A helical minibinder against a NifU family protein

We began with an 85-residue minibinder that laid its second and fourth helices against a mostly helical face of a NifU family protein from Chloroflexota. Every structure and every change in binding here was computed, and none was measured.

The starting design was: SSIEDLIDYLIDYFKDDDDMRSNFELIKNFVRGIGDFSPDDRRTLMDKLASIIRAARDGRYEEVFELVIEVVIELFSIIFDKINQ

The target was: MNDLYERVDKALDEIRPYIHSHAGDVNIVDVSEDGVVKIQMVGTCHGCPMSMLTLRLGIERILIDKVEGVTSVISIRPDEIDFDEIESPNAATS

Predicted complex (target, then binder):
């Protein structure tokens, strides 16, 4: 894990409370030594993907603008959740 | 008028457009979380919100979206400046 990762994570932590208040979150997938940051936006926007797009674009720009060493940001689509592997059946309807 | 008054106007203006309305609800949440703004930051935000209202009334919705992005970036920058004090 490199120093750039820690700087990106710190920057994201400063805005995460605001992202959480919109029922979202952001994960760092990878940070290369070249300054390429891969992020993944997660969560809901009360049924509206436009605000998640707005949030994503703002985060990408602020990381480039405020974190020395970041040259580009790539947003990775959310992973598909496999309900068979994540959700354990309880043998009854819940 | 206050920053929140302009945002509330836009939320009502876009009440039948869930996508665009959610952008202004996002901005409202950020403004509430930050709380206080310097006179310069307040002027900048008020000017951008007024520009958004004008673009919306003129039907220039690509410009509305671009200005929304600029407002979010400005709010993030303000958050960073407060924490680095």
């Amino acid at each position: 894990m490199n120093d750039l990762y820690e700087r990106v994570d710190k920057a994201l932590d400063e805005i995460r409370p605001y992202i959480h208040s919109h029922a979202g979150d952001v994960n760092i997938v990878d940070v290369s030594e070249d300054g390429v940051v891969k992020i993944q936006m997660v969560g809901t926007c009360h049924g509206c993907p436009m605000s998640m797009l707005t949030l994503r674009l703002g985060i990408e720009r602020i990381l480039i603008d405020k974190v020395e060493g970041v040259t580009s940001v790539i947003s990775i689509r959310p992973d598909e959740i496999d309900f068979d592997e994540i959700e354990s059946p309880n043998a009854a309807t819940s | 008028s206050s920053i929140e008054d302009l945002i509330d106007y836009l939320i009502d203006y876009f009440k039948d457009d869930d996508d665009m309305r959610s952008n202004f609800e996002l901005i409202k949440n950020f403004v509430r979380g930050i709380g206080d703004f310097s006179p310069d930051d307040r002027r900048t935000l008020m000017d951008k919100l007024a520009s958004i209202i004008r673009a919306a009334r003129d039907g220039r919705y690509e410009e509305v979206f671009e200005l929304v992005i600029e407002v979010v970036i400005e709010l993030f920058s303000i958050i960073f400046d407060k924490i680095n004090q």

Along binder helix 2, Asp19 rested on target Met50, Asn23 hydrogen-bonded to target Thr54, and Leu26 and Phe30 together covered target Tyr18, His22, Thr54 and Leu55. Helix 4 presented a long nonpolar stripe, from Phe65 on target Met50, through Phe76 over target Gly58, to Ile83 on target Glu14. Each variant was made from the best design so far, which we will call the parent sequence.

The first variant combined L26K and F76Y, and the result was a large loss of predicted binding. Binder Leu26 had touched target His22, Thr54 and Leu55, while Phe76 lay among target Ile15, Gly58, Ile59 and Ile62. The variant could not be placed reliably. Plausibly, a charge and a hydroxyl were costly to bury on these largely nonpolar surfaces.

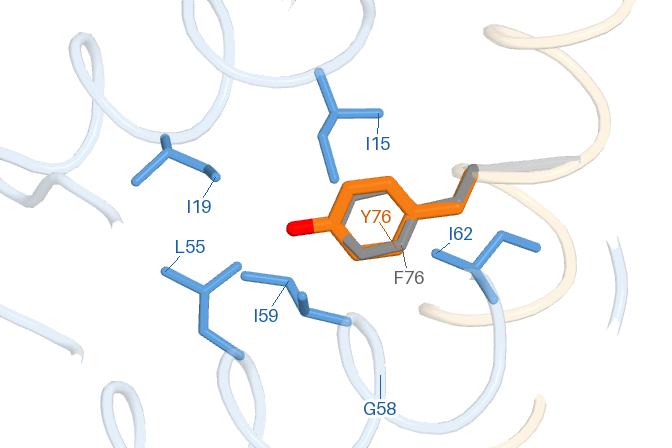
F76Y is laid onto the parent's pose near target Ile15, Gly58, Ile59 and Ile62, with the old side chain gray, the new one orange and target residues blue. Only one of the repeated predictions is pictured each time, with dashes for its possible hydrogen bonds; only those that persist from model to model count as bonds in the text.

With L26A and F65W in place, the binder was predicted to fall far short of the parent sequence. Again no trustworthy pose emerged. Alanine would remove most of the side chain that reached target His22 and Leu55, and tryptophan might crowd the spot where binder Phe65 met target Met50, Leu53 and Leu57. Either could have been responsible.

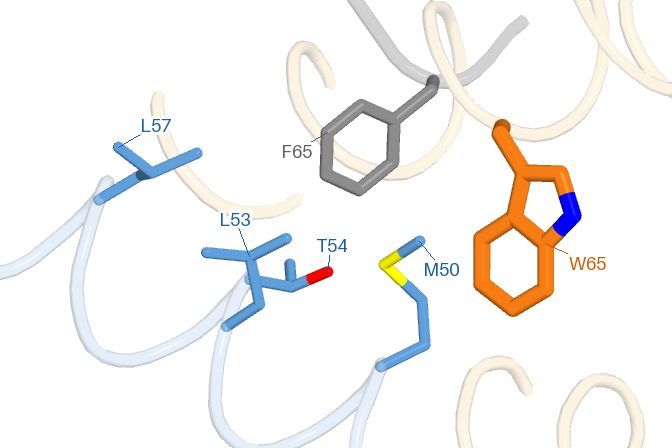
F65W is shown beside target Met50, Leu53, Thr54 and Leu57.

As a result of L26M and F30Y, modelled affinity decreased. Binder Met26 kept target His22 and Thr54, and Tyr30 kept target Tyr18, but both let go of target Leu55. Binder Phe76 picked up that leucine, while Phe65 lost target Leu57. Even these conservative mutations seem to have loosened the fit of helix 2.

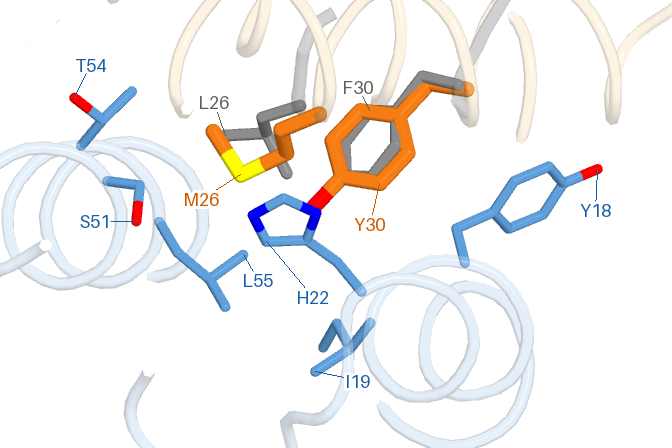
L26M and F30Y appear with target Tyr18, His22, Thr54 and Leu55.

With I73L and D81N, the target was expected to be engaged less well than by the parent sequence. Binder Leu73 still leaned on target Arg61, but Asn81 gave up a negative charge and a glancing contact with target Lys66. Helix 2 gained hydrogen bonds, yet binder Ser22, Phe65 and Ile69 lost packing against target Cys48, Leu57 and Thr54, respectively. The lost packing may have counted for more.

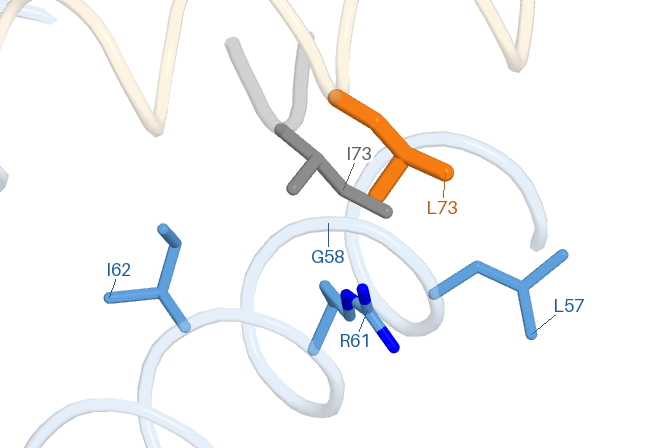
I73L is shown near target Leu57, Gly58, Arg61 and Ile62.

The variant carrying I79M and D81E was compared with the parent sequence, and its predicted binding was far worse. Binder Ile79 had rested on target Tyr18, and Asp81 had only grazed target Lys66. Trading a branched side chain for a flexible one may have weakened the tyrosine contact, but without a dependable pose the cause stayed open.

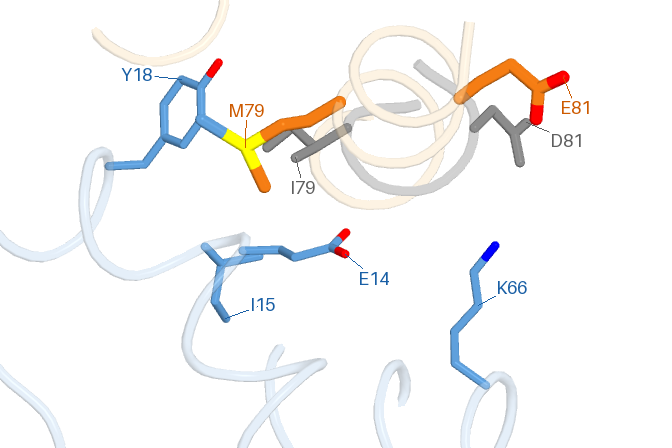
I79M and D81E appear with target Glu14, Ile15, Tyr18 and Lys66.

For I73E with F76V, the computed result was a large loss relative to the parent sequence. Glutamate might look like a natural partner for target Arg61, which binder Ile73 had lain against, but no convincing complex formed in the model. Valine was perhaps too short to fill the space Phe76 had occupied among target Ile15, Ile59 and Ile62, though the two effects could not be separated.

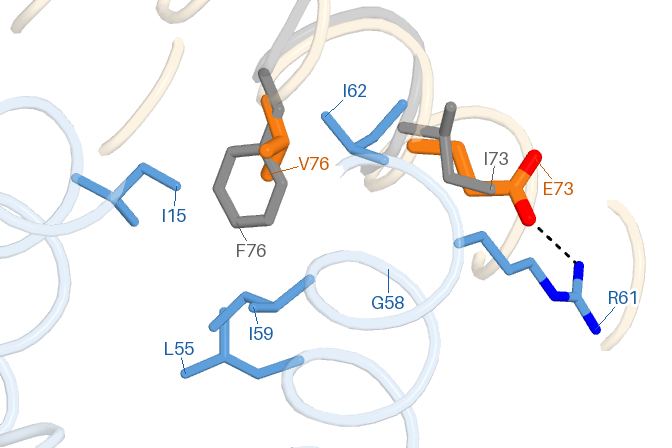
F76V and I73E are shown with target Ile15, Gly58, Ile59, Arg61 and Ile62.

Carrying D19Y and S77Q, the binder was predicted to underperform the parent sequence by a wide margin. Binder Tyr19 spread from target Met50 onto Cys48 and Pro49. Gln77 touched target Ile62 but lacked the serine's hydrogen bond to target Lys66, and binder Phe65 slipped off target Leu57. The added surface apparently did not make up for what was disturbed.

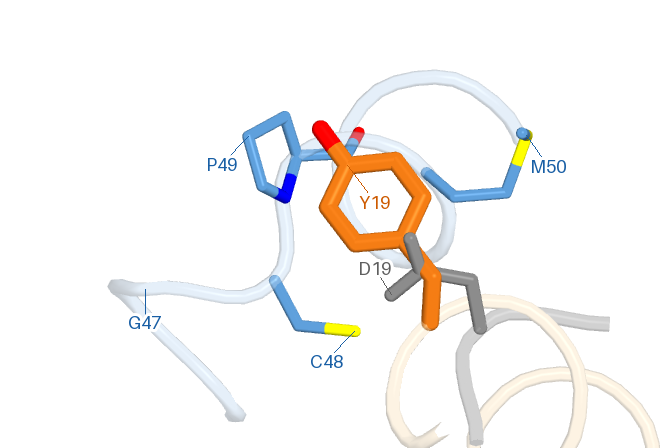
D19Y is shown beside target Gly47, Cys48, Pro49 and Met50.

With F65M and V68E, the modelled hold on the target was weaker than the parent's. Binder Phe65 had spanned target Met50, Leu53 and Leu57, whereas Met65 reached only Met50. Glu68 found no lasting partner where valine had brushed target Thr54. Binder Asn23 gained a hydrogen bond to target Ser51, but the reduced nonpolar coverage probably outweighed it.

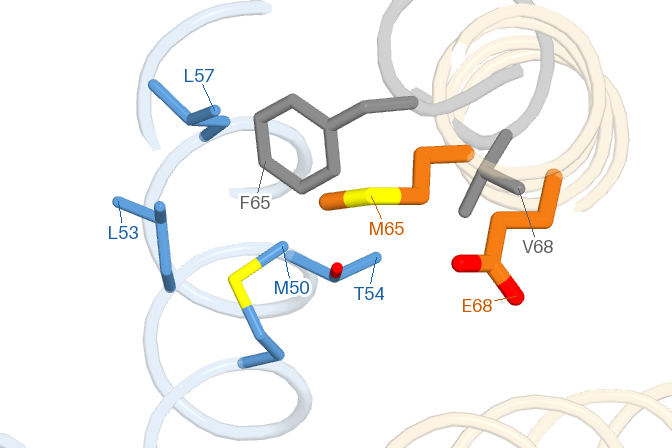
F65M and V68E appear with target Met50, Leu53, Thr54 and Leu57.

As a result of I73V and F76M, predicted affinity increased, and this variant became the parent sequence. Binder Val73 still met target Arg61, and Met76 reached the same target Ile15, Gly58, Ile59 and Ile62 as phenylalanine had. The contacts alone therefore did not explain the gain. A slimmer, still nonpolar pair may have let the helices settle together more comfortably.

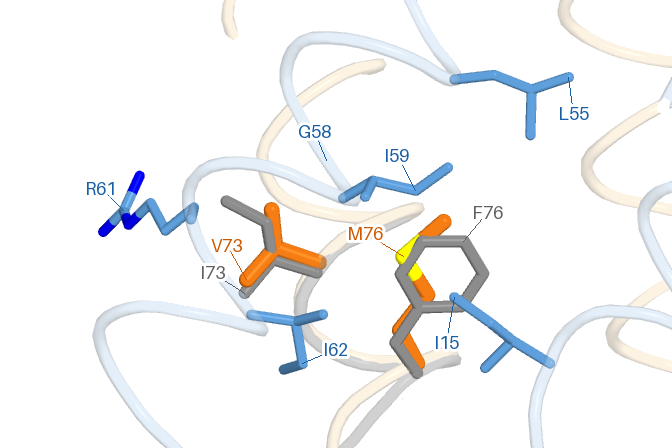
F76M and I73V are shown with target Ile15, Gly58, Ile59, Arg61 and Ile62.

With I69V and F80I added, the target was predicted to be engaged better than by the parent sequence, and both mutations were carried forward. Binder Val69 kept target Leu57 and released Thr54. Ile80 stayed on target Lys66 while exchanging Ala11 for Ile62, which binder Met76 also touched. Gathering the packing around that target isoleucine may have helped, although neither mutation was tried alone.

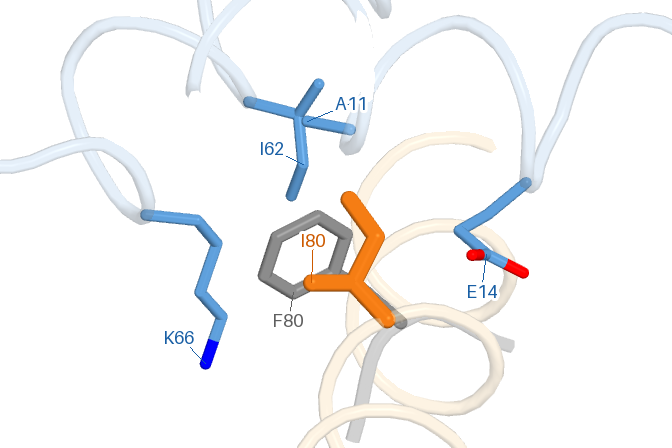
F80I is shown near target Ala11, Glu14, Ile62 and Lys66.

The K28R and D58G variant was set against the parent sequence, and its computed binding was about equivalent, so it was not kept. Neither binder position, one in helix 2 and the other in helix 3, had a persistent contact with the target before or after. Binder Asn23 picked up target Met50 without evident benefit.

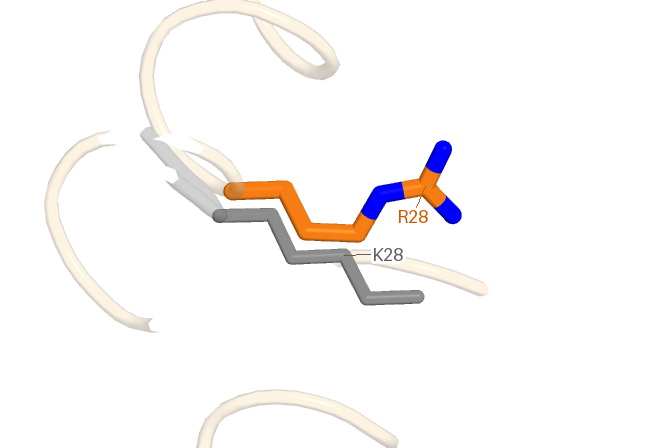
K28R is shown with no target residue close enough to be drawn.

Next came L26I with I79P, and the result was a steep drop in predicted binding. Binder Ile26 retained target His22 and Leu55 and added Ser51. Pro79, however, only skimmed target Tyr18, where isoleucine had covered both that ring and Glu14. The nearby binder backbone gained hydrogen bonds to the tyrosine, but Ser77 lost target Lys66 and Ile80 lost target Ile62. Proline cannot donate a helical hydrogen bond, so it may have distorted the end of helix 4.

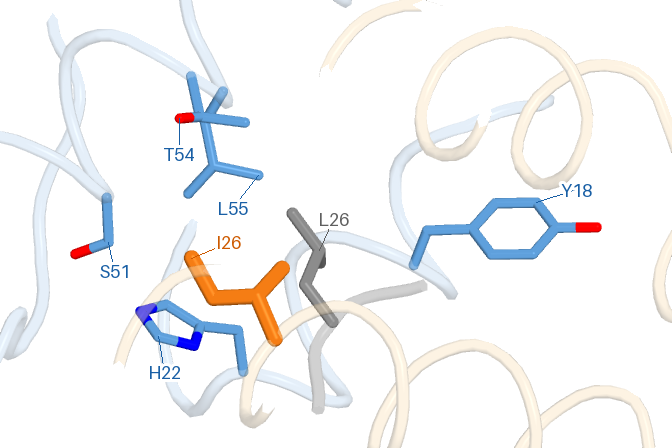
L26I appears among target Tyr18, His22, Ser51, Thr54 and Leu55.

With V69S and M76K in place, the binder was expected to bind far more weakly than the parent sequence. Binder Val69 had covered target Leu57, and Met76 had sat amid the target's isoleucines. The variant had no reliable placement. Both mutations put polar groups against nonpolar surface, where shedding water would presumably bring little in return.

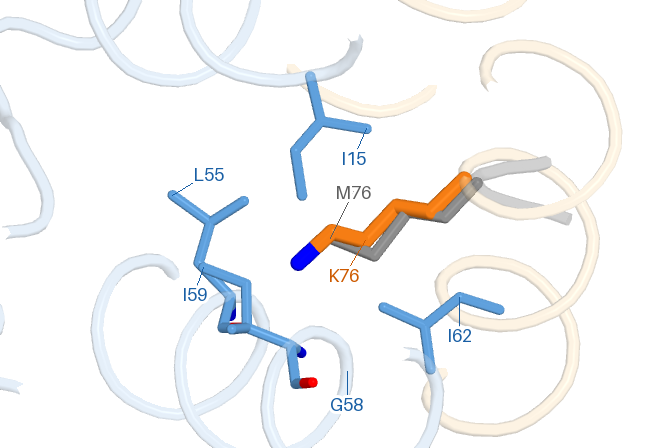
M76K is laid onto the parent's pose near target Ile15, Leu55, Gly58, Ile59 and Ile62.

After N23Q and E25S, modelled affinity held roughly steady, and the parent sequence stayed. Binder Gln23 preserved the hydrogen bond to target Thr54, added packing with Met50 and Ser51, and bonded to that serine through its backbone. Binder position 25 remained at the fringe of target His22. A richer set of contacts did not translate into a predicted gain.

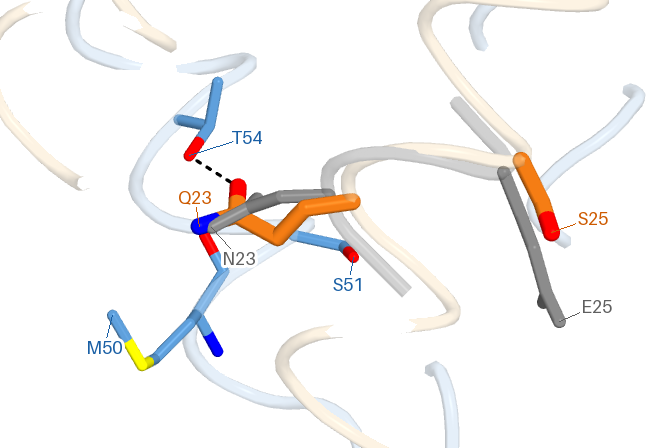
N23Q and E25S are shown with target Met50, Ser51 and Thr54.

With K28R and I83A, predicted engagement of the target improved, making this the new parent sequence. Binder Arg28 stayed clear of the target, Ala83 touched target Glu14 as isoleucine had, and binder Asp19 gained a hydrogen bond to the backbone of target Met50. Since K28R had made little difference alongside D58G, one might suspect the smaller side chain beside the charged glutamate, but I83A was never isolated.

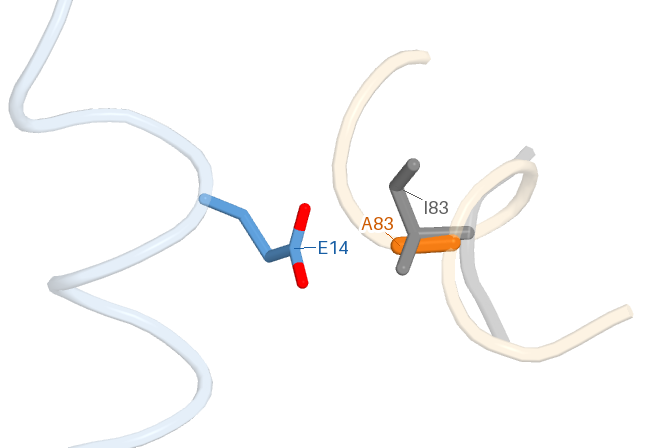
I83A is shown beside target Glu14.

The variant with D19Y and D81E was weighed against that parent, and its predicted binding was worse. Binder Asp19 had touched target Cys48, Pro49 and Met50 and hydrogen-bonded to the Met50 backbone, whereas Tyr19 kept only the Met50 packing. Glu81 preserved the salt bridge that aspartate by now made with target Lys66. Binder Met20, Asn23 and Asn29 also lost contacts, suggesting that helix 2 had been unsettled.

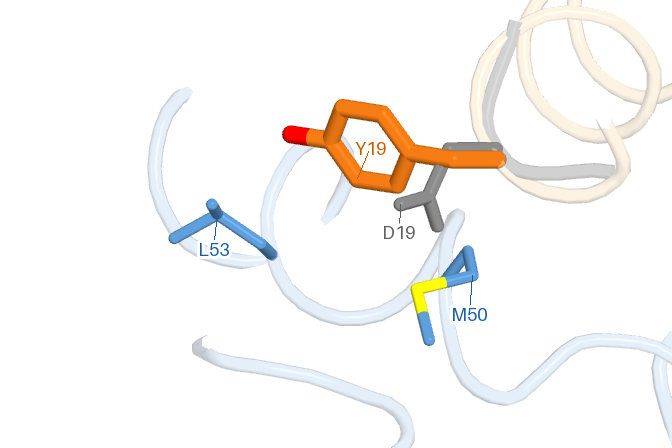
D19Y appears near target Met50 and Leu53, with the old binder laid onto the new pose.

For F30M with M76F, the computed result was near parity, and the parent sequence was retained. Binder Met30 stayed on target Tyr18, and the restored Phe76 met target Ile15, Gly58 and Ile62, though not Ile59. Both sites seemed to accept either methionine or phenylalanine, unless opposing effects cancelled.

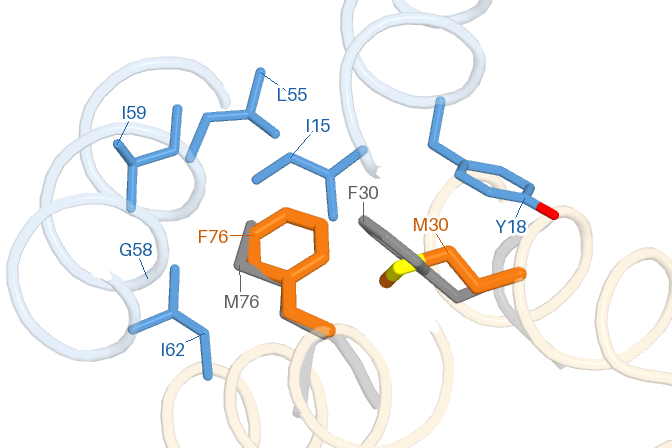
M76F and F30M are shown with target Ile15, Tyr18, Leu55, Gly58, Ile59 and Ile62.

The best design overall thus carried K28R, I69V, I73V, F76M, F80I and I83A. It was predicted to bind far better than the starting design, and its interface was modelled with confidence.

Its sequence was: SSIEDLIDYLIDYFKDDDDMRSNFELIRNFVRGIGDFSPDDRRTLMDKLASIIRAARDGRYEEVFELVVEVVVELMSIIIDKANQ

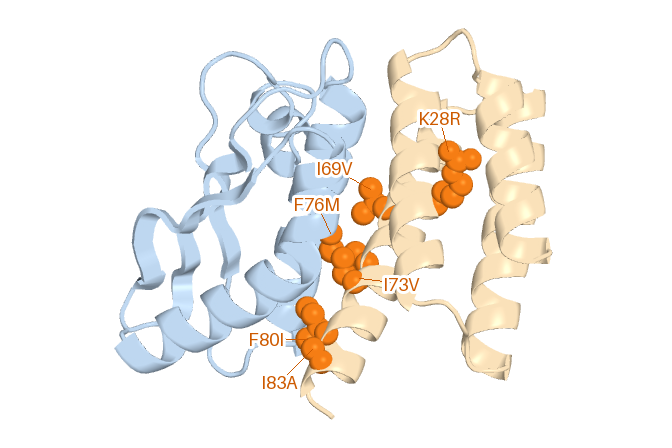
The whole final complex shows the target in pale blue and the binder in pale orange, with side chains that differ from the start as orange spheres.

So what did this target want? Mutations always came in pairs, so the lessons for single positions are inferences. On binder helix 4, the predictions favored a nonpolar stripe of moderate bulk. At its center was methionine or phenylalanine at 76, over target Gly58 and the surrounding isoleucines. Around it, the favored design had valines at 69, 72 and 73, isoleucines at 79 and 80, and alanine at 83, while keeping the Phe65 ring across target Met50, Leu53 and Leu57. At the edge, binder Ser77 and an acidic residue at 81 paired with target Lys66.

On binder helix 2, the predictions favored Asp19 by the backbone of target Met50, an amide side chain at 23 for target Thr54, Leu26 against target His22 and Leu55, and a nonpolar residue at 30 on target Tyr18. They went against variants that put charge at binder positions 26, 68, 73 or 76, tyrosine at 19, or proline at 79. Trimming had limits too: the predicted gains came with smaller side chains that stayed nonpolar and still reached the target, whereas variants with alanine at 26, serine at 69 or valine at 76 fared far worse.